# Changes to a minibinder against a Paenibacillus guanylyltransferase

The target was a probable molybdenum cofactor guanylyltransferase from Paenibacillus.

Target sequence: MQDRSPKETERSGIILAGGLNRRMGGDSKALLKYEGRTFLARQLTELGRVCSELILVTQEPERYEDELKPFAGAVRVIPDLQPGKGPLAGLQAAMTAVRNDELWVVGCDMPLVNARAAEAMSGLRKDTDSDAVIARLHERLHPLHGLYHRRCLQIVERLLAEEDYRMMRLLRELRVQEADASFFAELGIPTDFTGNINNPDEYNKLLGLGSGYFMR

Starting binder sequence: MPADEVERIIKALVRQGQNDETAAAYFRGLLKPELGKAGAAARTAEIIALFRVERRRYNFLRRLFGHP

In silico complex, binder last:
Amino acid sequence: MQDRSPKETERSGIILAGGLNRRMGGDSKALLKYEGRTFLARQLTELGRVCSELILVTQEPERYEDELKPFAGAVRVIPDLQPGKGPLAGLQAAMTAVRNDELWVVGCDMPLVNARAAEAMSGLRKDTDSDAVIARLHERLHPLHGLYHRRCLQIVERLLAEEDYRMMRLLRELRVQEADASFFAELGIPTDFTGNINNPDEYNKLLGLGSGYFMR
Amino acid sequence: MPADEVERIIKALVRQGQNDETAAAYFRGLLKPELGKAGAAARTAEIIALFRVERRRYNFLRRLFGHP
């Protein structure tokens, strides 16, 4: 038996690469590059620092074969269980498969995911025994860089059976603890991890702000 | 993948109303890291047989207790 603390290995890292990742002409946003690495490669590296297993949720597993090779089969790749139904269906797929009680869930359009932020949010979730911890930054919640307990699955299943696919509806049903800007600032954790890339202008802005200076 | 993990996932997929094709793709993805593509396909075929048995059991019980 390993001598390590169970808390360091009790988390599953989840990347949701469902239908929204095809917005730009059918290409996957997860394969966009920043500073020489794809968003997916950056995410897998960062999630791997603090998660004992990694799951990529996608309908197109073969699209990512080259990006997955460096991880030597450490990533399980599964389909959405309801294709085209948004991130809630991706959560259903992930929560059904995970081996750990806690998930760190990220959307594939977030190249700056942050393991320090995830660990801090995990501590808050455990201390408050919440279903989820979600960042609230600039008056906006960011559910796709969030810490969730797997027990949310039954609520996720109910909402999907009701054909309600809204992530905000899920959050209203959960015991959510919010982590605001002061929470991260007091810990010295930069908050750019919530930057998501939804269009060419946002992508150009990411590239034009310099090679990681702003993002350090 | 341990037998109790397979059983847990089967029961969840049945409860969720998943069809054979979706369940098969799901298990192939879960098993590929440990068994490779061909091994995952072969093991998945065995698992889908179990999935079908559980689905029949679940549907029978739902009818028996008034859940058509």
């Amino acid at each position: 038996m390993q001598d390590r603390s169970p808390k360091e290995t009790e988390r599953s890292g989840i990347i949701l690469a469902g239908g929204l990742n095809r917005r730009m002409g059918g290409d996957s946003k997860a394969l966009l590059k920043y500073e020489g690495r794809t968003f997916l490669a950056r995410q897998l590296t960062e999630l791997g620092r603090v998660c004992s297993e990694l799951i990529l949720v996608t309908q197109e597993p073969e699209r990512y074969e080259d990006e997955l090779k460096p991880f030597a089969g450490a990533v399980r790749v599964i389909p959405d269980l309801q294709p085209g139904k948004g991130p809630l269906a991706g959560l259903q797929a992930a929560m059904t498969a995970v081996r750990n009680d806690e998930l760190w869930v990220v959307g594939c359009d977030m190249p700056l995911v942050n393991a320090r932020a995830a660990e801090a949010m995990s501590g808050l979730r455990k201390d408050t025994d919440s279903d989820a911890v979600i960042a609230r930054l600039h008056e906006r919640l960011h559910p796709l860089h969030g810490l969730y307990h797997r027990r949310c699955l039954q609520i996720v299943e109910r909402l999907l059976a009701e054909e309600d696919y809204r992530m905000m509806r899920l959050l209203r049903e959960l015991r959510v603890q919010e982590a605001d800007a002061s929470f991260f600032a007091e810990l010295g954790i930069p908050t750019d991890f919530t930057g998501n890339i939804n269009n060419p202008d946002e992508y150009n802005k990411l590239l034009g702000l310099g090679s990681g200076y702003f993002m350090r | 993948m341990p037998a109790d993990e397979v059983e847990r996932i089967i029961k969840a997929l049945v409860r969720q109303g998943q069809n054979d094709e979706t369940a098969a793709a799901y298990f192939r993805g879960l098993l590929k890291p440990e068994l490779g593509k061909a091994g995952a396909a072969a093991r998945t075929a065995e698992i889908i047989a179990l999935f079908r048995v559980e689905r029949r059991r679940y549907n029978f019980l739902r009818r028996l207790f008034g859940h058509p």

All structures and binding effects described here were computed, and none was measured.

## Helix 1 and the loop after it

The first mutant changed the binder's Q to F at position 16 and V to E at position 53. Q16, in helix 1, lay against target Q92 and E157 and hydrogen-bonded to T96 and E157; V53, in helix 3, had no lasting target contact. After these changes, the binder was predicted to bind more loosely. F16 touched target L81, Q92, T96 and E157 but made no hydrogen bonds, and binder R8 lost its bond to the target's V98 backbone. The added packing probably did not repay those losses.

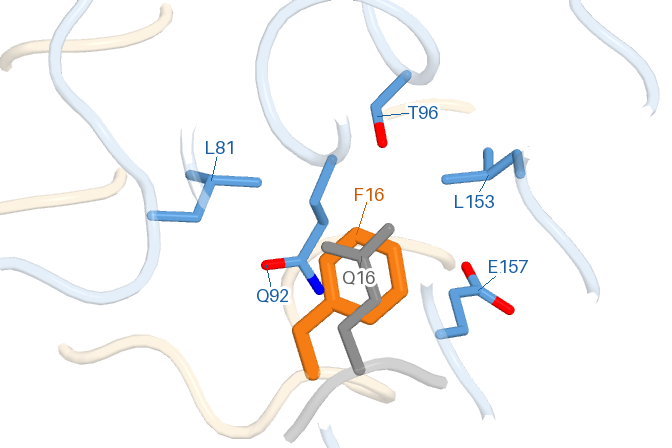
Q to F at position 16, with the old side chain gray, the new one orange and target L81, Q92, T96, L153 and E157 blue. Throughout, dashed lines are the polar contacts of just the one model drawn; the description keeps to bonds found in a majority of the models.

Next came E to I at position 5 and I to T at position 9. E5 formed salt bridges with target R76 and R99, while I9 grazed target T96. The computed consequence was that binding worsened greatly. No reliable bound structure emerged, but isoleucine cannot pair with arginine's charge, a plausible cause.

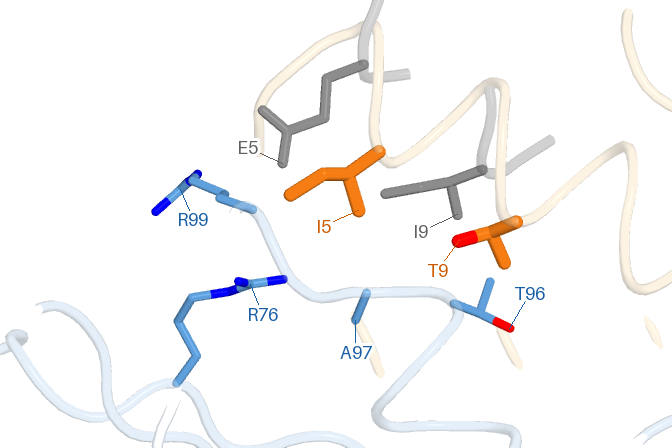
E to I at position 5 and I to T at position 9, beside target R76, T96, A97 and R99.

Another mutant combined Q to R at position 18 with A to R at position 25. Loop residue Q18 rested on target L81, and A25, in helix 2, brushed target P79. The predicted effect was weaker binding. The binder's placement was uncertain, so contacts offered no explanation, though a charge beside the target's leucine may have been unfavorable.

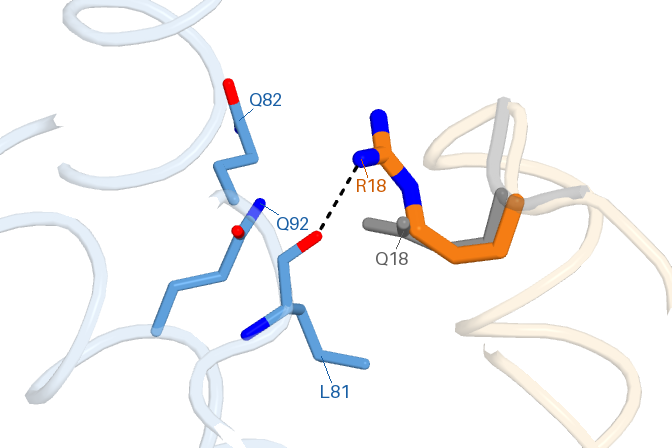
Q to R at position 18, near target L81, Q82 and Q92.

L to P at position 13 was paired with K to R at position 37. L13 leaned on target L81; K37, in helix 3, was outside the interface. The mutant showed a large loss in predicted affinity relative to the baseline, still the starting design. It could not be placed with confidence. Proline lacks a backbone amide hydrogen and probably disrupted helix 1.

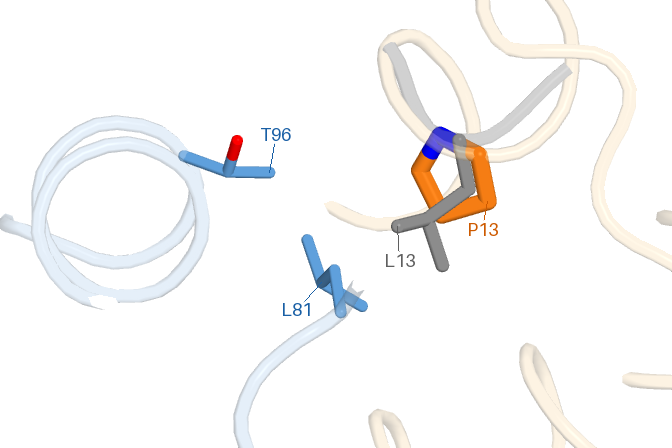
L to P at position 13, overlaid on the baseline pose with target L81 and T96.

R to K at position 15 was also tried alongside K to R at position 37. Of the two, only R15 engaged the target, through a salt bridge to E157. After these changes, the binder was expected to bind more loosely. Its new contacts were unresolved. Both changes preserved charge, so arginine's reach or its broad guanidinium group may have mattered at position 15.

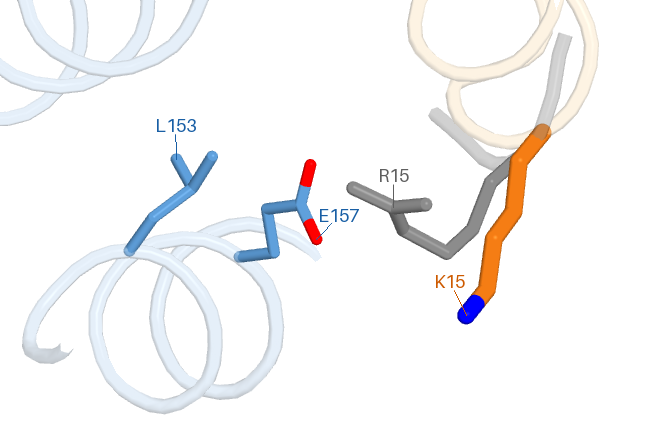
R to K at position 15, beside target L153 and E157.

## The central patch and its surroundings

The next changes were Q to N at position 16 and Y to A at position 26. Q16 hydrogen-bonded to target T96 and E157. Y26, in helix 2, nestled among target I78, P79, L81, A93, T96 and A97, hydrogen-bonding to the backbone of A93 and A97. For this pair, modelled binding worsened sharply, and no dependable pose remained. Removing the ring probably emptied the patch, while the shorter asparagine may have fallen short of its partners.

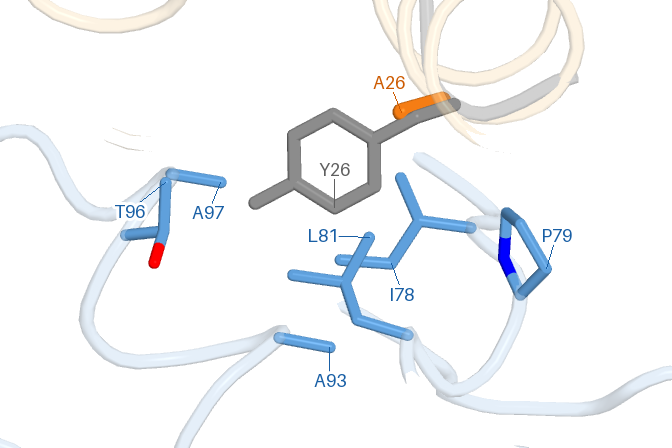
Y to A at position 26, overlaid on the baseline pose with target I78, P79, L81, A93, T96 and A97.

L to E at position 50 came with P to R at position 68. Neither L50, in helix 3, nor the terminal P68 touched the target consistently. The predicted effect was stronger binding, and this mutant became the baseline. The new residues also stayed clear of the target, so contacts did not explain the gain. An effect on the binder's own fold or charge was possible.

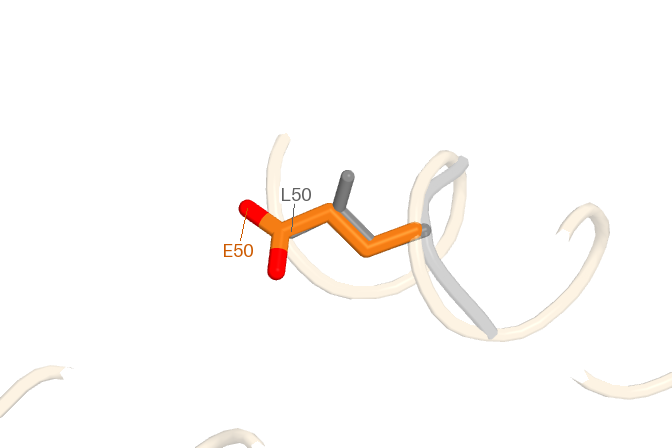
L to E at position 50, with no target residue close enough to draw.

On that baseline, A to N at position 12 was combined with V to E at position 53. A12 lightly touched target T96 and E157, while V53 had no regular target partner. The mutant showed a loss in predicted affinity. N12 added only a glancing contact with target L153, and E53 stayed off the interface. Binder I9 and L30 gained packing against target A97, as did L13 against target T96, which left the loss unexplained.

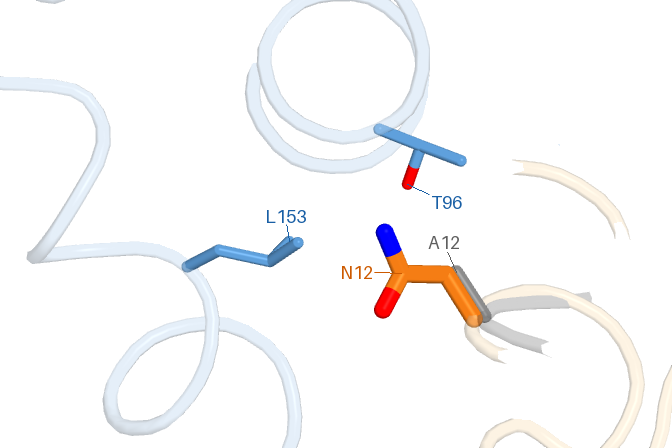
A to N at position 12, near target T96 and L153.

The following mutant carried Q to L at position 18 and Y to R at position 26. Q18 lay on target L81, and Y26 filled the neighboring patch around target I78 and A93. After these changes, the binder was predicted to bind far more loosely. No trustworthy pose was found. A flexible, charged arginine was probably a poor substitute for a ring on this largely nonpolar surface.

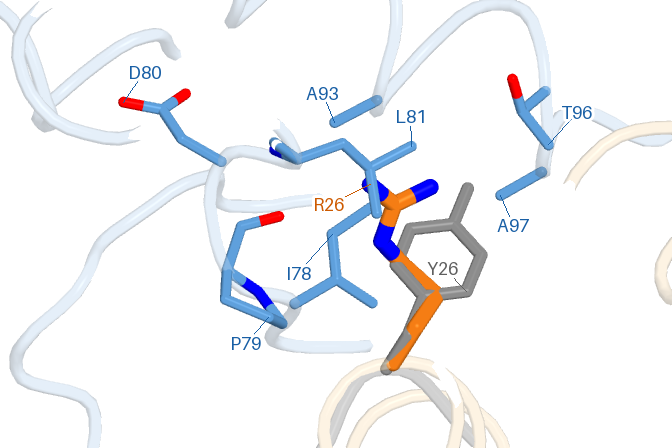
Y to R at position 26, overlaid on the baseline pose with target residues including I78, P79, L81 and A93.

R to V at position 8 was joined by P to V at position 33. R8 hydrogen-bonded to the target backbone at T96 and V98, despite the nearby positive charge of target R150; P33 met target G73 and R76. The computed consequence was much worse binding, with no well-defined complex. Valine cannot replace arginine's hydrogen bonds, and its branched side chain may have suited neither helix.

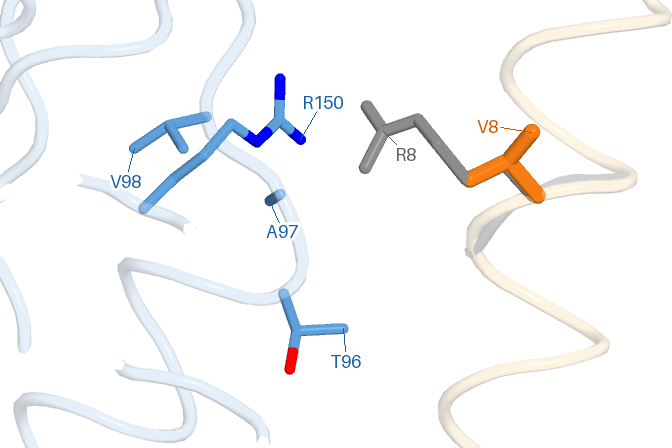
R to V at position 8, beside target T96, A97, V98 and R150.

## The loop and the edges of the interface

N to S at position 19 was tested with A to R at position 25. Loop residue N19 had no persistent target contact, and A25 just reached target P79. The predicted effect was stronger binding, and both changes were carried forward. S19 remained off the target and R25 only brushed target P79, so the contacts gave no clear reason. The result suggested that R25 was tolerated, casting suspicion on R18 in the earlier pairing.

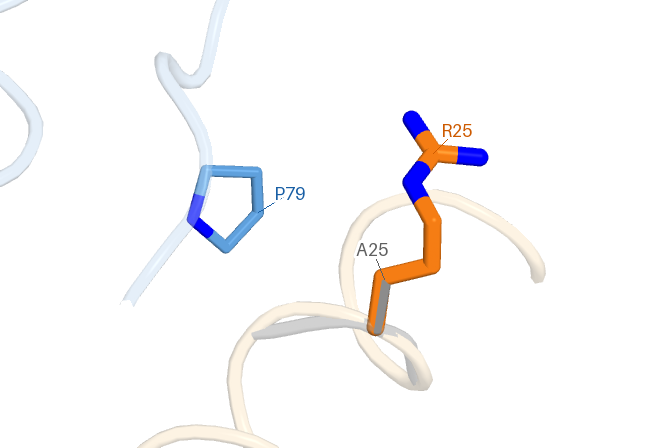
A to R at position 25, next to target P79.

V to A at position 14 and A to L at position 49 altered helices 1 and 3 at sites that did not steadily engage the target. The mutant showed a large loss in predicted affinity relative to the baseline. Neither new residue joined the interface. Shrinking one side chain and enlarging another may have disturbed packing between the binder's helices, although the target contacts gave no evidence for this.

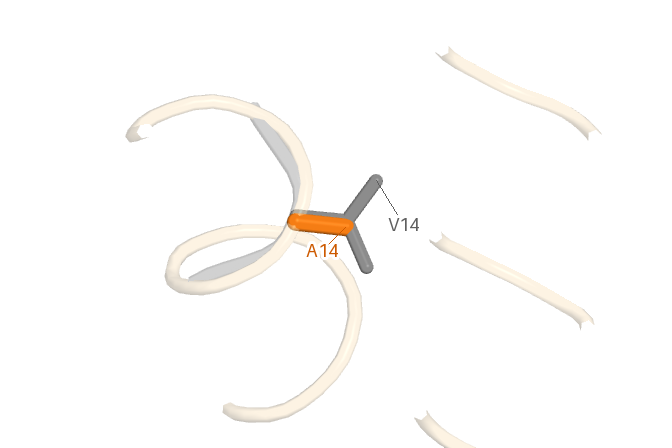
V to A at position 14, with no target residue near enough to show.

Q to N at position 18 and E to D at position 34 each shortened a side chain by one carbon. Q18 rested on target L81; E34, in helix 2, lay outside the interface. After these changes, the binder was expected to bind more loosely. N18 only grazed target L81 and D34 gained no contact, suggesting that glutamine's extra length was useful.

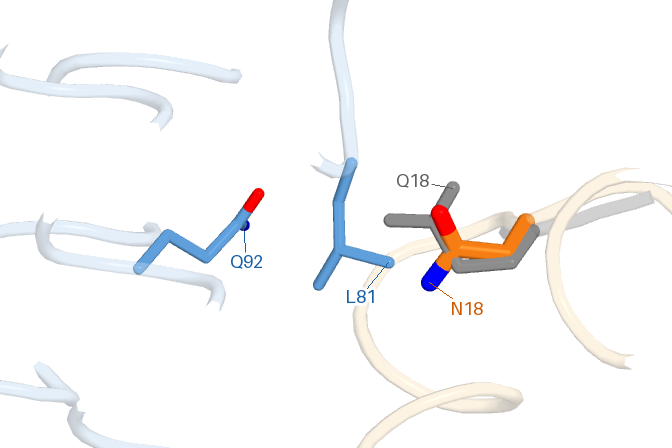
Q to N at position 18, near target L81 and Q92.

Then came P to S at position 33 and L to F at position 64. P33 sat against target G73 and R76, whereas L64, in helix 3, had no stable target partner. For this pair, predicted binding improved, and the mutant became the baseline. S33 kept only target G73, F64 stayed off the interface, and binder Y26 lost its packing on target A97. Those contacts did not account for the gain; replacing proline may have relaxed helix 2, or F64 may have helped the fold.

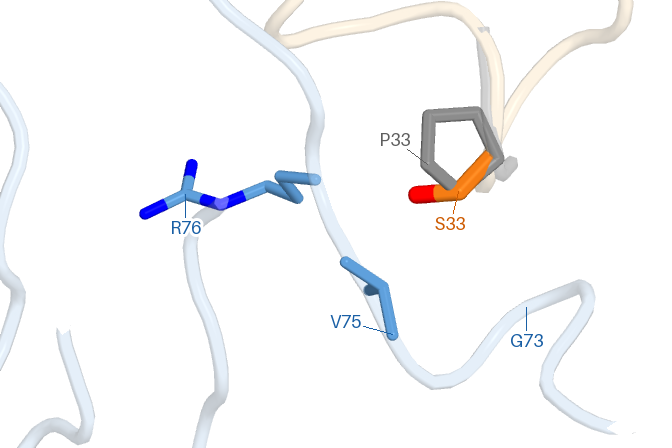
P to S at position 33, beside target G73, V75 and R76.

## The binding face of helices 1 and 2

L to Y at position 13 and Q to Y at position 18 replaced two residues that both bore on target L81. The predicted effect was much weaker binding. The binder had no convincing placement, perhaps because two bulky rings crowded the space around the same leucine.

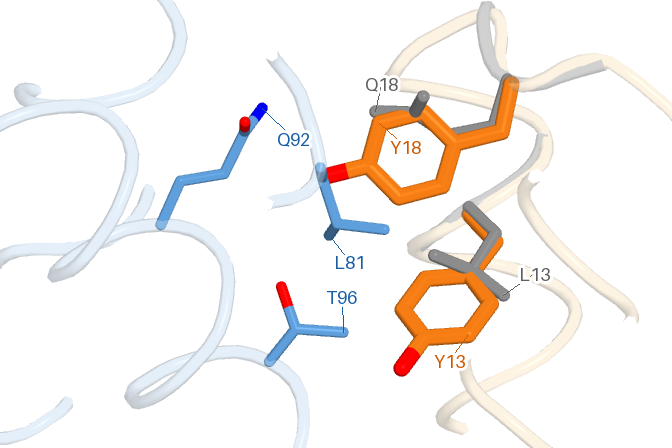
L to Y at position 13 and Q to Y at position 18, overlaid on the baseline pose with target L81, Q92 and T96.

E to D at position 5 was paired with I to V at position 9. E5 bridged target R76 and R99, and I9 now skimmed target T96 and A97. The mutant showed a loss in predicted affinity relative to the baseline. D5 kept only the salt bridge to target R99, and V9 brushed only target T96. Charge alone seemed insufficient, since aspartate was apparently too short to serve both arginines.

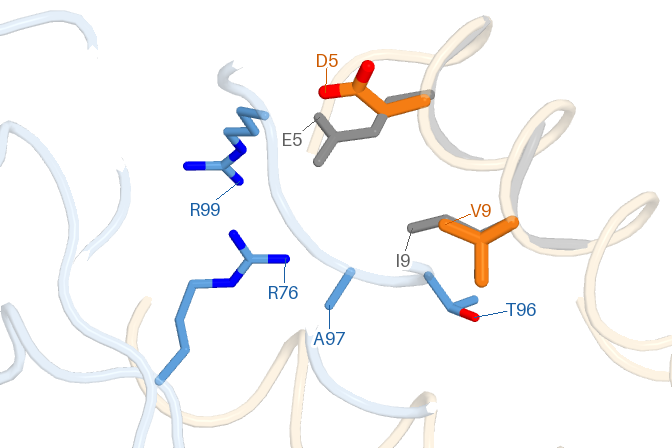
E to D at position 5 and I to V at position 9, with target R76, T96, A97 and R99.

R to M at position 15 accompanied L to H at position 30. R15 paired with target E157, and L30 lay against target R76 and I78. After these changes, the binder was predicted to bind far more loosely. The new contacts could not be established. Methionine cannot form a salt bridge, and polar histidine probably fitted the target's isoleucine less well; either could have contributed.

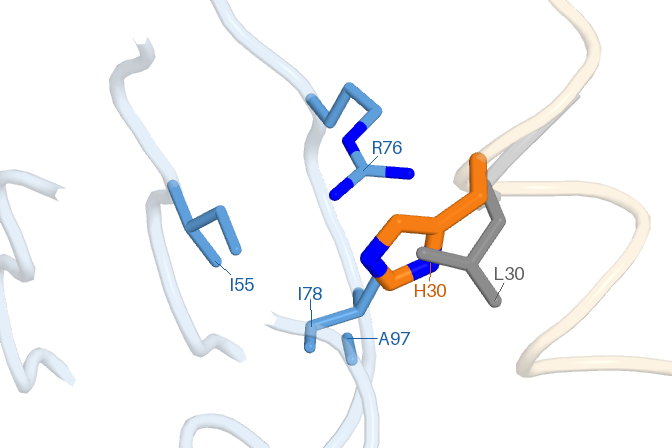
L to H at position 30, overlaid on the baseline pose with target I55, R76, I78 and A97.

L to E at position 13 was combined with Y to W at position 26. L13 touched target L81, while Y26 occupied the central patch and bonded to the target backbone at A93 and A97. The computed consequence was that binding worsened greatly, leaving no reliable pose. Glutamate probably placed a charge against nonpolar surface, and tryptophan is larger than tyrosine and lacks its hydroxyl.

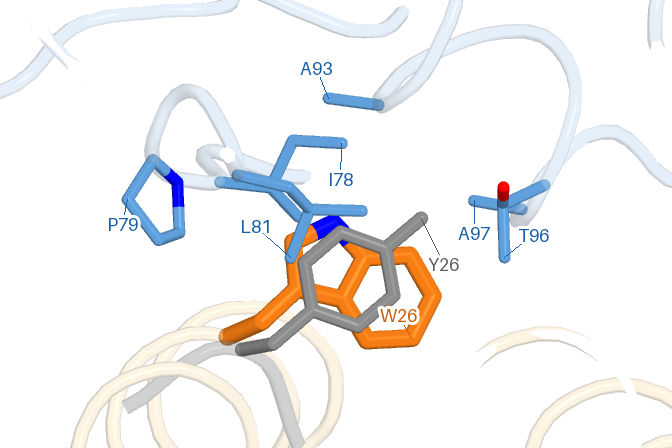
Y to W at position 26, overlaid on the baseline pose with target I78, P79, L81, A93, T96 and A97.

## The whole interface

The best design carried N to S at position 19, A to R at 25, P to S at 33, L to E at 50, L to F at 64 and P to R at 68. It was predicted to bind far better than the start. In its confidently modelled interface, binder R25 lay against target P79, and binder K32 formed a salt bridge with target E65.

Final binder sequence: MPADEVERIIKALVRQGQSDETAARYFRGLLKSELGKAGAAARTAEIIAEFRVERRRYNFLRRFFGHR

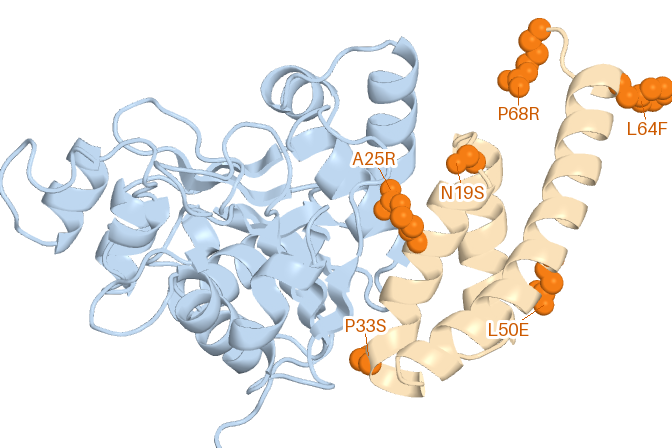
The final complex, with the target pale blue, the binder pale orange and side chains that differ from the start as orange spheres.

The predictions favored keeping the original core of the interface, although paired changes left each residue's share uncertain. At the center, they favored tyrosine at binder position 26, with a ring for the target's nonpolar patch and a hydroxyl for its backbone. Around it, they favored leucines at positions 13 and 30 against target L81 and I78, with binder Q18 and the unvaried T22 also covering that leucine.

Along helix 1, they favored long polar side chains: glutamate at position 5 for target R76 and R99, arginine at 8 for the target backbone at T96 and V98, arginine at 15 for target E157, and glutamine at 16 for target T96 and E157. They disfavored shortening these residues or making them nonpolar, replacing binder Y26, crowding target L81, putting proline in helix 1, and the paired size changes at positions 14 and 49. The predicted gains came from changes at the rim of the interface or away from it.